Q: An arginine, the very last residue of its chain, sits in the site on this target, a hexapeptide-repeat transferase from Flavobacteriaceae. The binder is a nanobody, numbered sequentially rather than by an antibody scheme.

Target: MISKVRETLWHIISAYKIFVMNKIYGMHVDPSAKVSFKAKLDKSINPKGIYIGKYSRVLYQSVILAHDYSRALKVDTIIKNNCIIGIRAIIMPGITVHEHSVVASGSVVTKDVPPHCIVAGNPARVVKEGISVSNEGQIIR

Starting nanobody: QVQLQESGGGLVQAGGSLRLSCAASGNNRLSDYMGWYRQAPGKEREFVAAITDDGNTAYADSVKGRFTISRDNAKNTVYLQMNSLKPEDTAVYYCASILGLYWGQGTQVTVSS

The two are predicted to dock like this:
């Protein structure tokens, strides 16, 4: 009973967060995505440039930027379906993280991430290819 | 849950070497994708190195050529060989799964000039 109540409350809170991101800030977050309350999204300058696809997960204190301050540009930053953005990872402005890809914790992504891979490092590079991510967020080979 | 235990930290002079170890404890196995992170006083935790199950590696630019991550799956252990140590390498070093979901308690590395 307690775990079902806790689970139901989590779903309600998560749906509300996605509603706020989309309806208030104008982001493009799929309802099936899971975005940590502590993730840092570009809410003030270009929230409309943030895209998060189906079943993607944006973990604790990761950062997704959608403006290039140095060039005064607003750009689209796109996380496609079934991606995992690891804890404290940084996605630089204008990057596309293609489907079924994983960004390792603490990585800094400065170039588009190909599909079905794991990237790691600062700057991030591909360290594994040929993976998939289940709808439940599990890395599958 | 995987429990991770770091060891091998200590005090070393600049130019010296240390080897850190990270073992999965109990009946746990290492994750397929592991990494090392560090946190100096007053700074945020930063990425140092990562290794995949098949041995591919990635490094922060600040440690490339000086640090080597490796793993021994039979021993459920990940290593960080740290050579040519500098005072700026002084930090608590953490072992973690690559997504950051499982962390060790950390081991202090202090590099004196």
């Amino acid at each position: 009973m307690i775990s079902k109540v806790r689970e139901t409350l989590w779903h309600i809170i998560s749906a509300y967060k996605i509603f706020v991101m989309n309806k208030i800030y104008g982001m493009h977050v799929d309802p099936s995505a899971k975005v940590s309350f502590k993730a840092k999204l570009d809410k003030s300058i270009n929230p409309k440039g943030i895209y998060i696809g189906k079943y993607s997960r944006v973990l604790y204190q990761s950062v997704i930027l959608a403006h290039d301050y140095s060039r005064a540009l607003k750009v689209d930053t796109i996380i496609k379906n079934n991606c995992i953005i690891g804890i404290r990872a940084i996605i630089m402005p204008g990057i596309t993280v293609h489907e079924h890809s994983v960004v390792a914790s603490g990585s800094v992504v400065t170039k588009d991430v190909p599909p079905h891979c794991i990237v790691a490092g600062n700057p991030a590079r591909v360290v594994k290819e040929g993976i998939s991510v289940s709808n439940e967020g599990q890395i599958i080979r | 849950q995987v429990q991770l235990q770091e060891s091998g930290g200590g005090l070393v002079q600049a130019g010296g070497s240390l080897r850190l170890s990270c073992a999965a404890s109990g009946n746990n196995r290492l994750s397929d994708y592991m990494g090392w992170y560090r946190q100096a006083p007053g700074k945020e935790r930063e990425f140092v190195a990562a290794i995949t199950d098949d041995g591919n590696t990635a490094y922060a630019d600040s440690v490339k050529g000086r640090f080597t991550i490796s793993r021994d799956n039979a021993k459920n252990t990940v290593y960080l060989q740290m050579n040519s140590l500098k005072p700026e390498d002084t930090a608590v070093y953490y072992c973690a799964s690559i997504l950051g979901l499982y962390w060790g308690q950390g081991t202090q590395v202090t590099v004196s000039s």

How do they meet?

A: That arginine, target Arg141, forms salt bridges with binder Asp32 and Asp53, while target Lys128 pairs with binder Asp53 and Asp54. The nanobody's CDR2 also lies along target Arg125 and Val127, and its CDR3 hydrogen-bonds to the backbone of target Ile87 and Ser105. All structures and binding effects here are computed, and confirming them would take experiments. The template, meaning the best design so far, begins as this sequence.

Q: Does binding survive Asp53Trp/Asp54Gly/Asn56Arg intact?

A: No, it is predicted to weaken sharply. These CDR2 mutations remove the acids facing target Lys128 and Arg141, and replace an asparagine that hydrogen-bonds to the backbone of target Val127. No reliable pose emerges, but making the loop more positive beside a basic patch is a plausible cause.

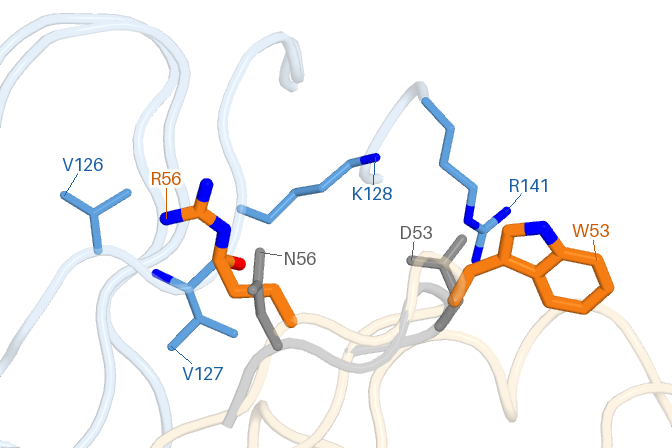
Asn56Arg and Asp53Trp, old side chains gray and new ones orange, with target Val126, Val127, Lys128 and Arg141 in blue. Only one of the repeated predictions is pictured each time, with dashes for its possible hydrogen bonds; a bond that most other predictions lack is treated as absent in the text.

Q: Does Asp32Asn/Thr52Leu/Asp54Asn help or hurt?

A: It hurts predicted binding badly. The neutral amides give up the salt bridges from position 32 to target Arg141 and from 54 to target Lys128. Binder Leu52 reaches Lys128 as well as Val127, but framework Phe47 loses contact with target Gly106. Lost charge, added bulk or both could be responsible.

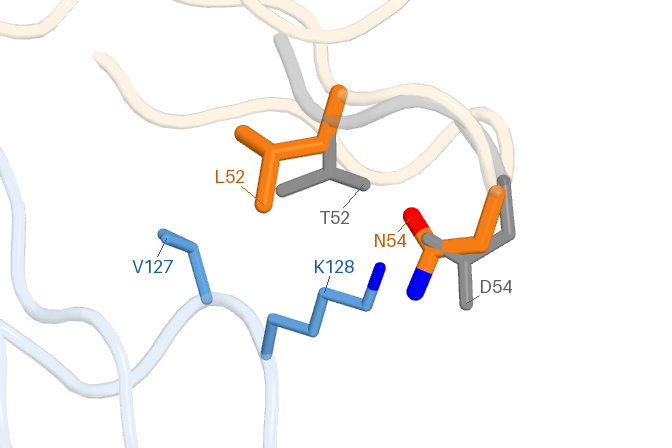
Thr52Leu and Asp54Asn beside target Val127 and Lys128.

Q: True or false: Asp32Pro/Asp53Glu/Gly100Ala would cost the nanobody some binding.

A: False; predicted binding is about the same, and the template stays. Binder Pro32 and Glu53 only graze target Arg141, without the former salt bridges. In CDR3, Ala100 remains peripheral, but Ile98 gains packing against target Ile118, and it and Leu99 add backbone hydrogen bonds to target Ser105. Those gains may offset the losses.

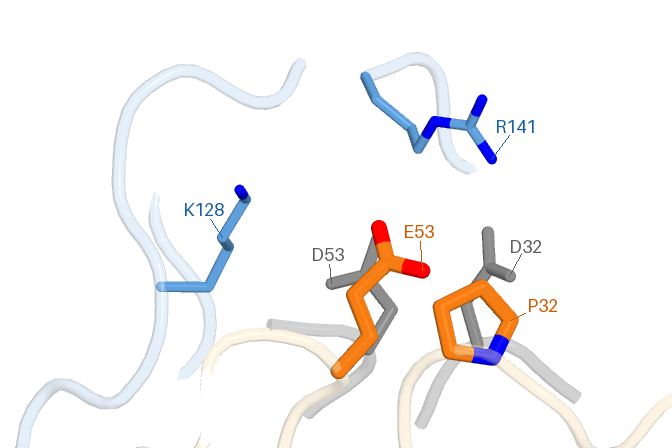
Asp53Glu and Asp32Pro with target Lys128 and Arg141.

Q: Does Tyr33Phe/Ile98Asp sacrifice binding strength?

A: Yes, a great deal in the prediction. Binder Tyr33, in CDR1, rests against target Ile118, Lys128 and Ile139, while binder Ile98 covers target Ala104. The mutant cannot be placed with confidence. Burying a carboxylate on that nonpolar surface seems a likelier problem than losing a hydroxyl.

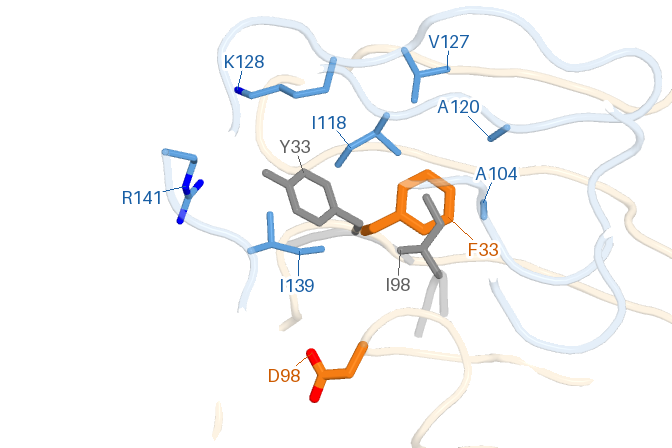
Tyr33Phe/Ile98Asp laid onto the template's pose, with target Ala104, Ile118, Ala120, Val127, Lys128, Ile139 and Arg141.

Q: What is your verdict on Asn28Asp/Leu30Gly/Tyr33Phe: a help, a hindrance or neither?

A: A help to predicted binding, and this becomes the template. Binder Phe33 keeps the contacts with target Ile118 and Lys128 and leans on Arg141 instead of Ile139, so the hydroxyl appears dispensable. Binder Arg29 also comes near Arg141, despite their like charges. Positions 28 and 30 have no lasting target contact before or after; they might reshape CDR1, but no single mutation can take the credit.

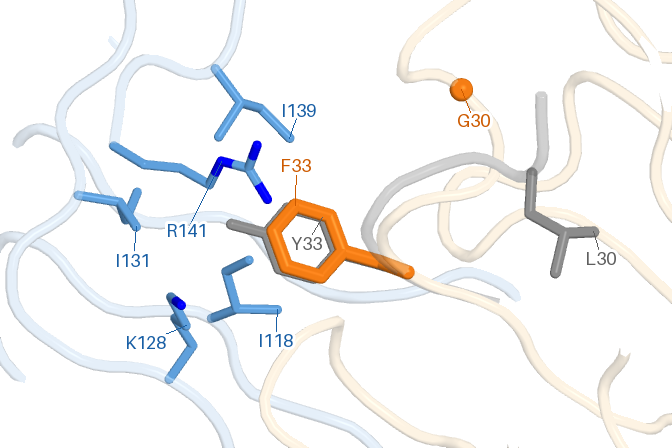
Tyr33Phe and Leu30Gly with target Ile118, Lys128, Ile131, Ile139 and Arg141.

Q: How does Asp32Ser/Phe33Tyr/Ala58Tyr stack up against that template?

A: Far behind it on computed binding. Binder Ser32 loses the bridge to target Arg141, and Tyr33 resumes its original contacts. In CDR2, Ala58 fits against target Ala120 and Arg125, whereas Tyr58 lies on target Val127, from which binder Asn56 disengages. Binder Lys64 also approaches the similarly charged target Arg125. The large ring at 58 may be displacing the loop.

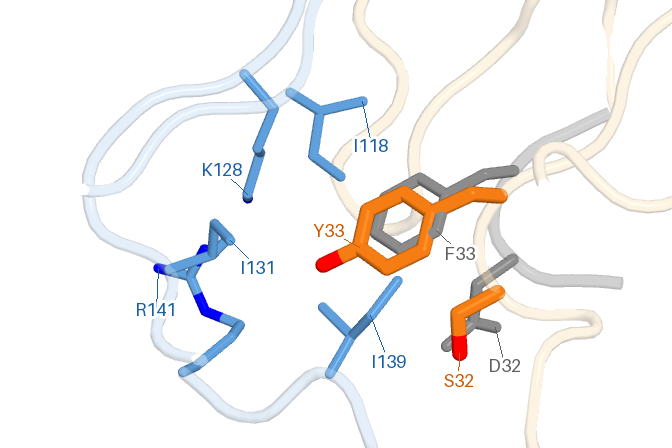
Phe33Tyr and Asp32Ser with target Ile118, Lys128, Ile131, Ile139 and Arg141.

Q: Does binding come through Thr52Ile/Thr57Glu/Leu101Met intact?

A: No, it is expected to fall steeply. Binder Ile52 adds contact with target Lys128, but Glu57 lacks the threonine's backbone hydrogen bond to target Arg125. Binder Asp54 loses its salt bridge and Asn56 its hydrogen bond, while Met101 in CDR3 merely brushes target Leu59 and Ile87. Extra nonpolar contact seems a poor trade for CDR2's polar network.

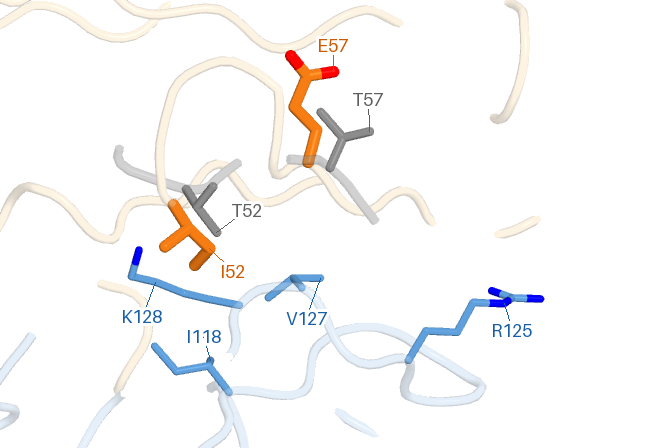
Thr52Ile and Thr57Glu with target Ile118, Arg125, Val127 and Lys128.

Q: Does Asp32Ala/Tyr59Trp help or hurt?

A: It helps modelled binding, and both mutations join the template. In CDR2, Tyr59 only skims target Gly121 and Asn122. Trp59 makes a backbone-to-backbone hydrogen bond with Asn122 and lies against target Arg125; a broad indole is generally a good partner for arginine. That plausibly outweighs the salt bridge to target Arg141 that Ala32 gives up.

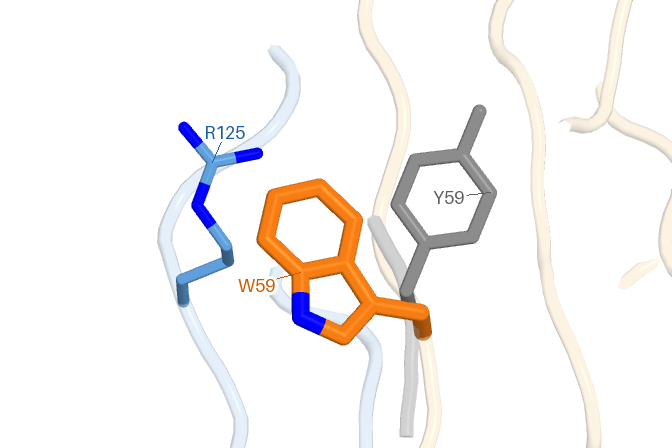
Tyr59Trp beside target Arg125.

Q: True or false: Leu99Gly/Gly100Trp would cost some binding.

A: True, the predicted loss is large. Binder Leu99 covers target Ile84, while Gly100 hardly meets target Ile87 and Ser105. The mutant has no dependable pose. Removing a hydrophobic anchor and adding a bulky neighbor may unsettle CDR3.

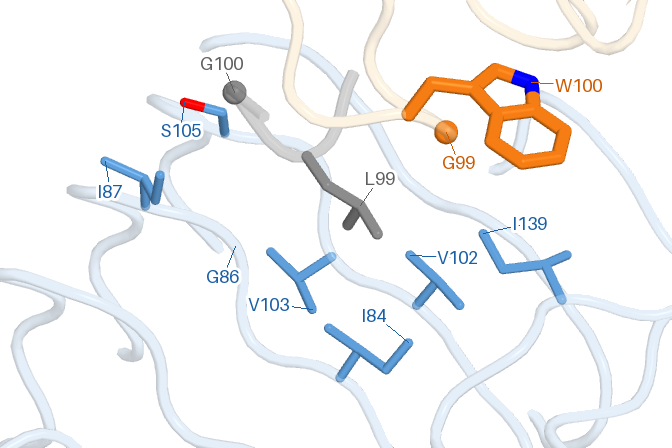
Leu99Gly/Gly100Trp laid onto the template's pose, with target Ile84, Gly86, Ile87, Val102, Val103, Ser105 and Ile139.

Q: Does Thr57Asp/Trp59Tyr/Ile98Val sacrifice binding strength?

A: Yes, computed strength drops greatly. Binder Asp57 keeps the backbone bond to target Arg125 and even adds a salt bridge, and the shorter Val98 retains the contacts with target Ala104 and Ser105. Tyr59, however, loses the tryptophan's hold on target Asn122 and Arg125. This supports a role for Trp59, though the other mutations may contribute.

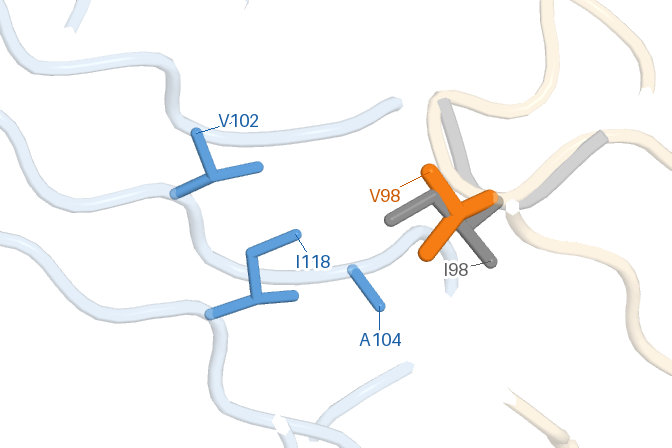
Ile98Val with target Val102, Ala104 and Ile118.

Q: Is Arg29Leu/Ala58Phe/Ile98Tyr a help, a hindrance or neither?

A: A major hindrance to predicted binding. In the current template, Arg29 hydrogen-bonds to the backbone of target Ile139, which a leucine side chain cannot do. Binder Ala58 and Ile98 sit against target Ala120 and Ala104, respectively. Aromatic rings may not fit there, though without a trustworthy pose that remains an inference.

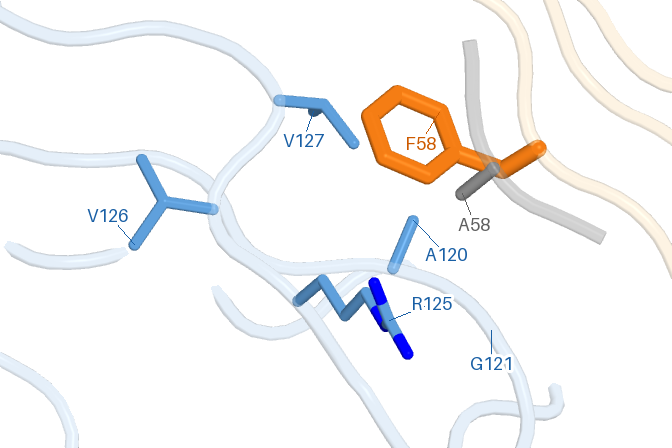
Ala58Phe with target Ala120, Gly121, Arg125, Val126 and Val127.

Q: How does Thr52Tyr/Thr57Ser compare with the template?

A: Its expected binding is far behind. Binder Tyr52 leaves target Val127 for Ile118 and Lys128, and that lysine loses its packing with binder Phe33 and its salt bridge with binder Asp53. Ser57 lets go of target Arg125. The new ring appears to compete with its own neighbors for the lysine.

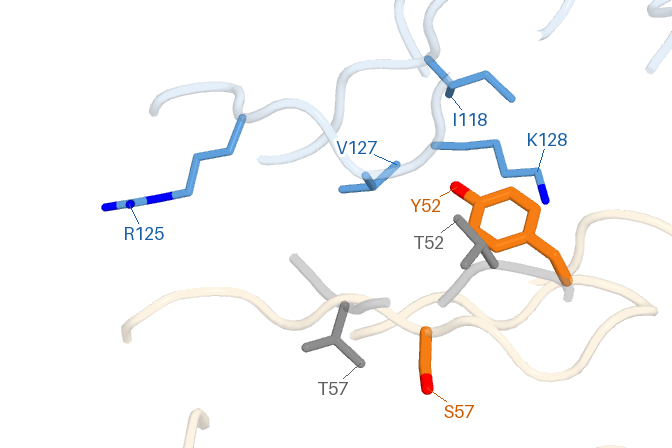
Thr52Tyr/Thr57Ser with target Ile118, Arg125, Val127 and Lys128.

Q: Does binding survive Phe33Asn/Asp53Leu/Ala58Trp intact?

A: No, modelled binding is much weaker. The binder loses the ring that now spans target Ile118, Lys128, Ile139 and Arg141, along with the acid bridging Lys128 and Arg141. Tryptophan at 58 may also crowd target Ala120. The mutant's placement is too uncertain to show any new contacts.

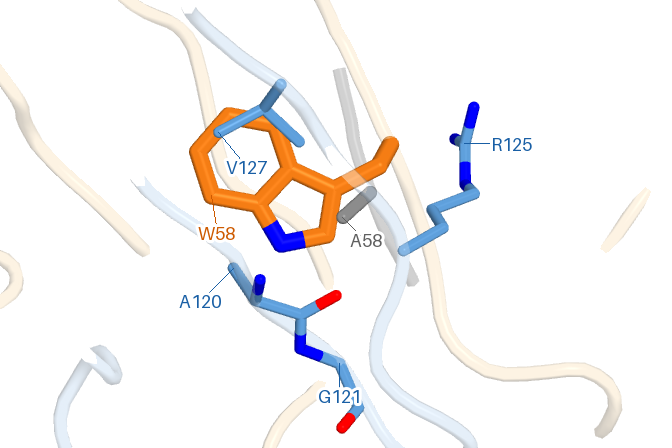
Ala58Trp with target Ala120, Gly121, Arg125 and Val127.

Q: Does Arg29Ser/Phe33Arg/Ile98Tyr help or hurt?

A: It hurts severely, by prediction. No convincing complex forms, so the template's contacts are the only guide. Binder Arg33 would put positive charge beside target Lys128 and Arg141, Ser29 may be too short to reach target Ile139, and Tyr98 again brings a ring to target Ala104.

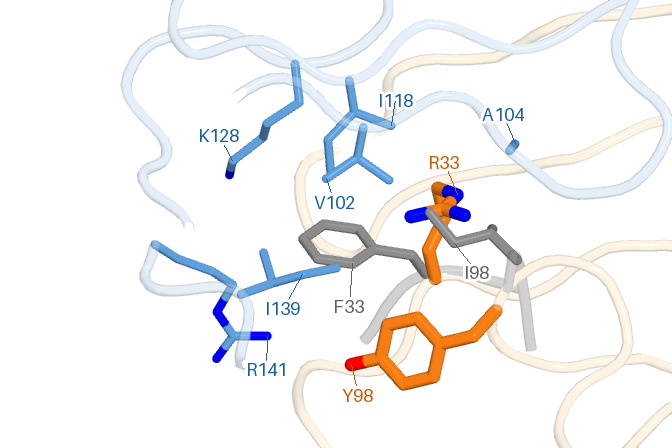
Phe33Arg and Ile98Tyr with target Val102, Ala104, Ile118, Lys128, Ile139 and Arg141.

Q: True or false: Phe33Leu/Ala50Val/Asp53Tyr would cost some binding.

A: True, much of the predicted binding is lost. Binder Leu33 lacks phenylalanine's flat face, and Tyr53 cannot form salt bridges with target Lys128 and Arg141. Val50 enlarges a CDR2 residue that only just reaches target Ala120. Any of these could matter, and there is no credible pose to distinguish them.

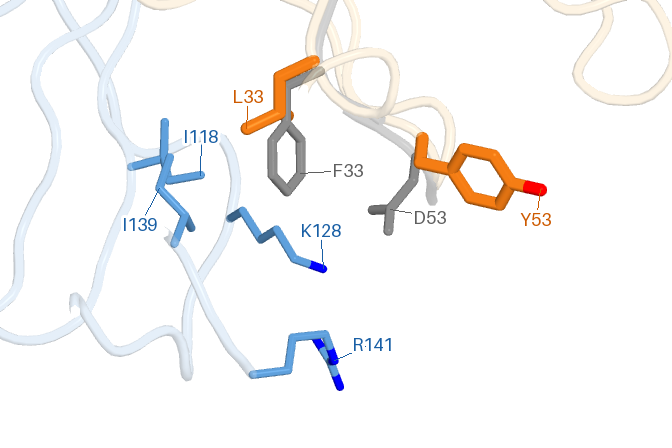
Phe33Leu and Asp53Tyr with target Ile118, Lys128, Ile139 and Arg141.

Q: Which design comes out best overall?

A: The one carrying Asn28Asp/Leu30Gly/Asp32Ala/Tyr33Phe/Tyr59Trp. It is predicted to bind better than the start, with moderate confidence in the interface.

Its sequence: QVQLQESGGGLVQAGGSLRLSCAASGNDRGSAFMGWYRQAPGKEREFVAAITDDGNTAWADSVKGRFTISRDNAKNTVYLQMNSLKPEDTAVYYCASILGLYWGQGTQVTVSS

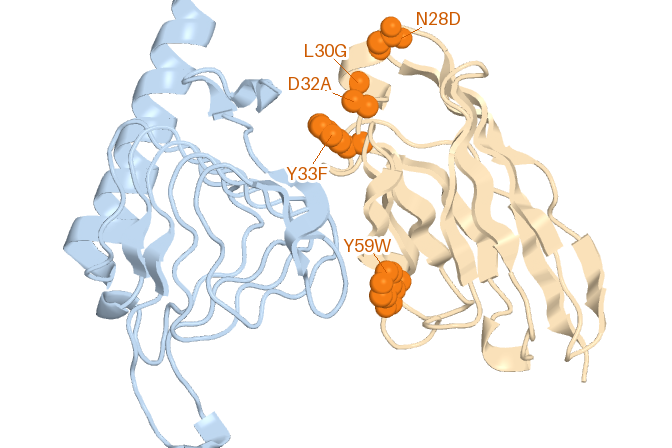
The whole final complex, target pale blue and binder pale orange, with side chains that differ from the start as orange spheres.

Q: What does this target want from a binder?

A: The predictions favor aromatic rings in particular places: binder Phe33 against target Ile118, Lys128, Ile139 and Arg141, and binder Trp59 against target Arg125. Framework Tyr37 and Phe47, never varied, cover target Ser105, Gly106, Ala120 and Gly121.

They also favor a compact, polar CDR2, with Asp53 and Asp54 facing the target's basic patch, Thr52 and Asn56 on target Val127, Thr57 bonded to target Arg125, and a small Ala58 on target Ala120. In CDR3 they favor aliphatic Ile98 and Leu99 over target Ala104 and Ile84. Not every salt bridge is needed, since the best design lacks Asp32 and a mutant with Glu53 holds level.

They disfavor bulk at binder positions 52 and 58, removing the charge at 53 or 54, a nonaromatic residue at 33, and an acid or ring at 98. Because every mutant combines several changes, each of these preferences is an inference.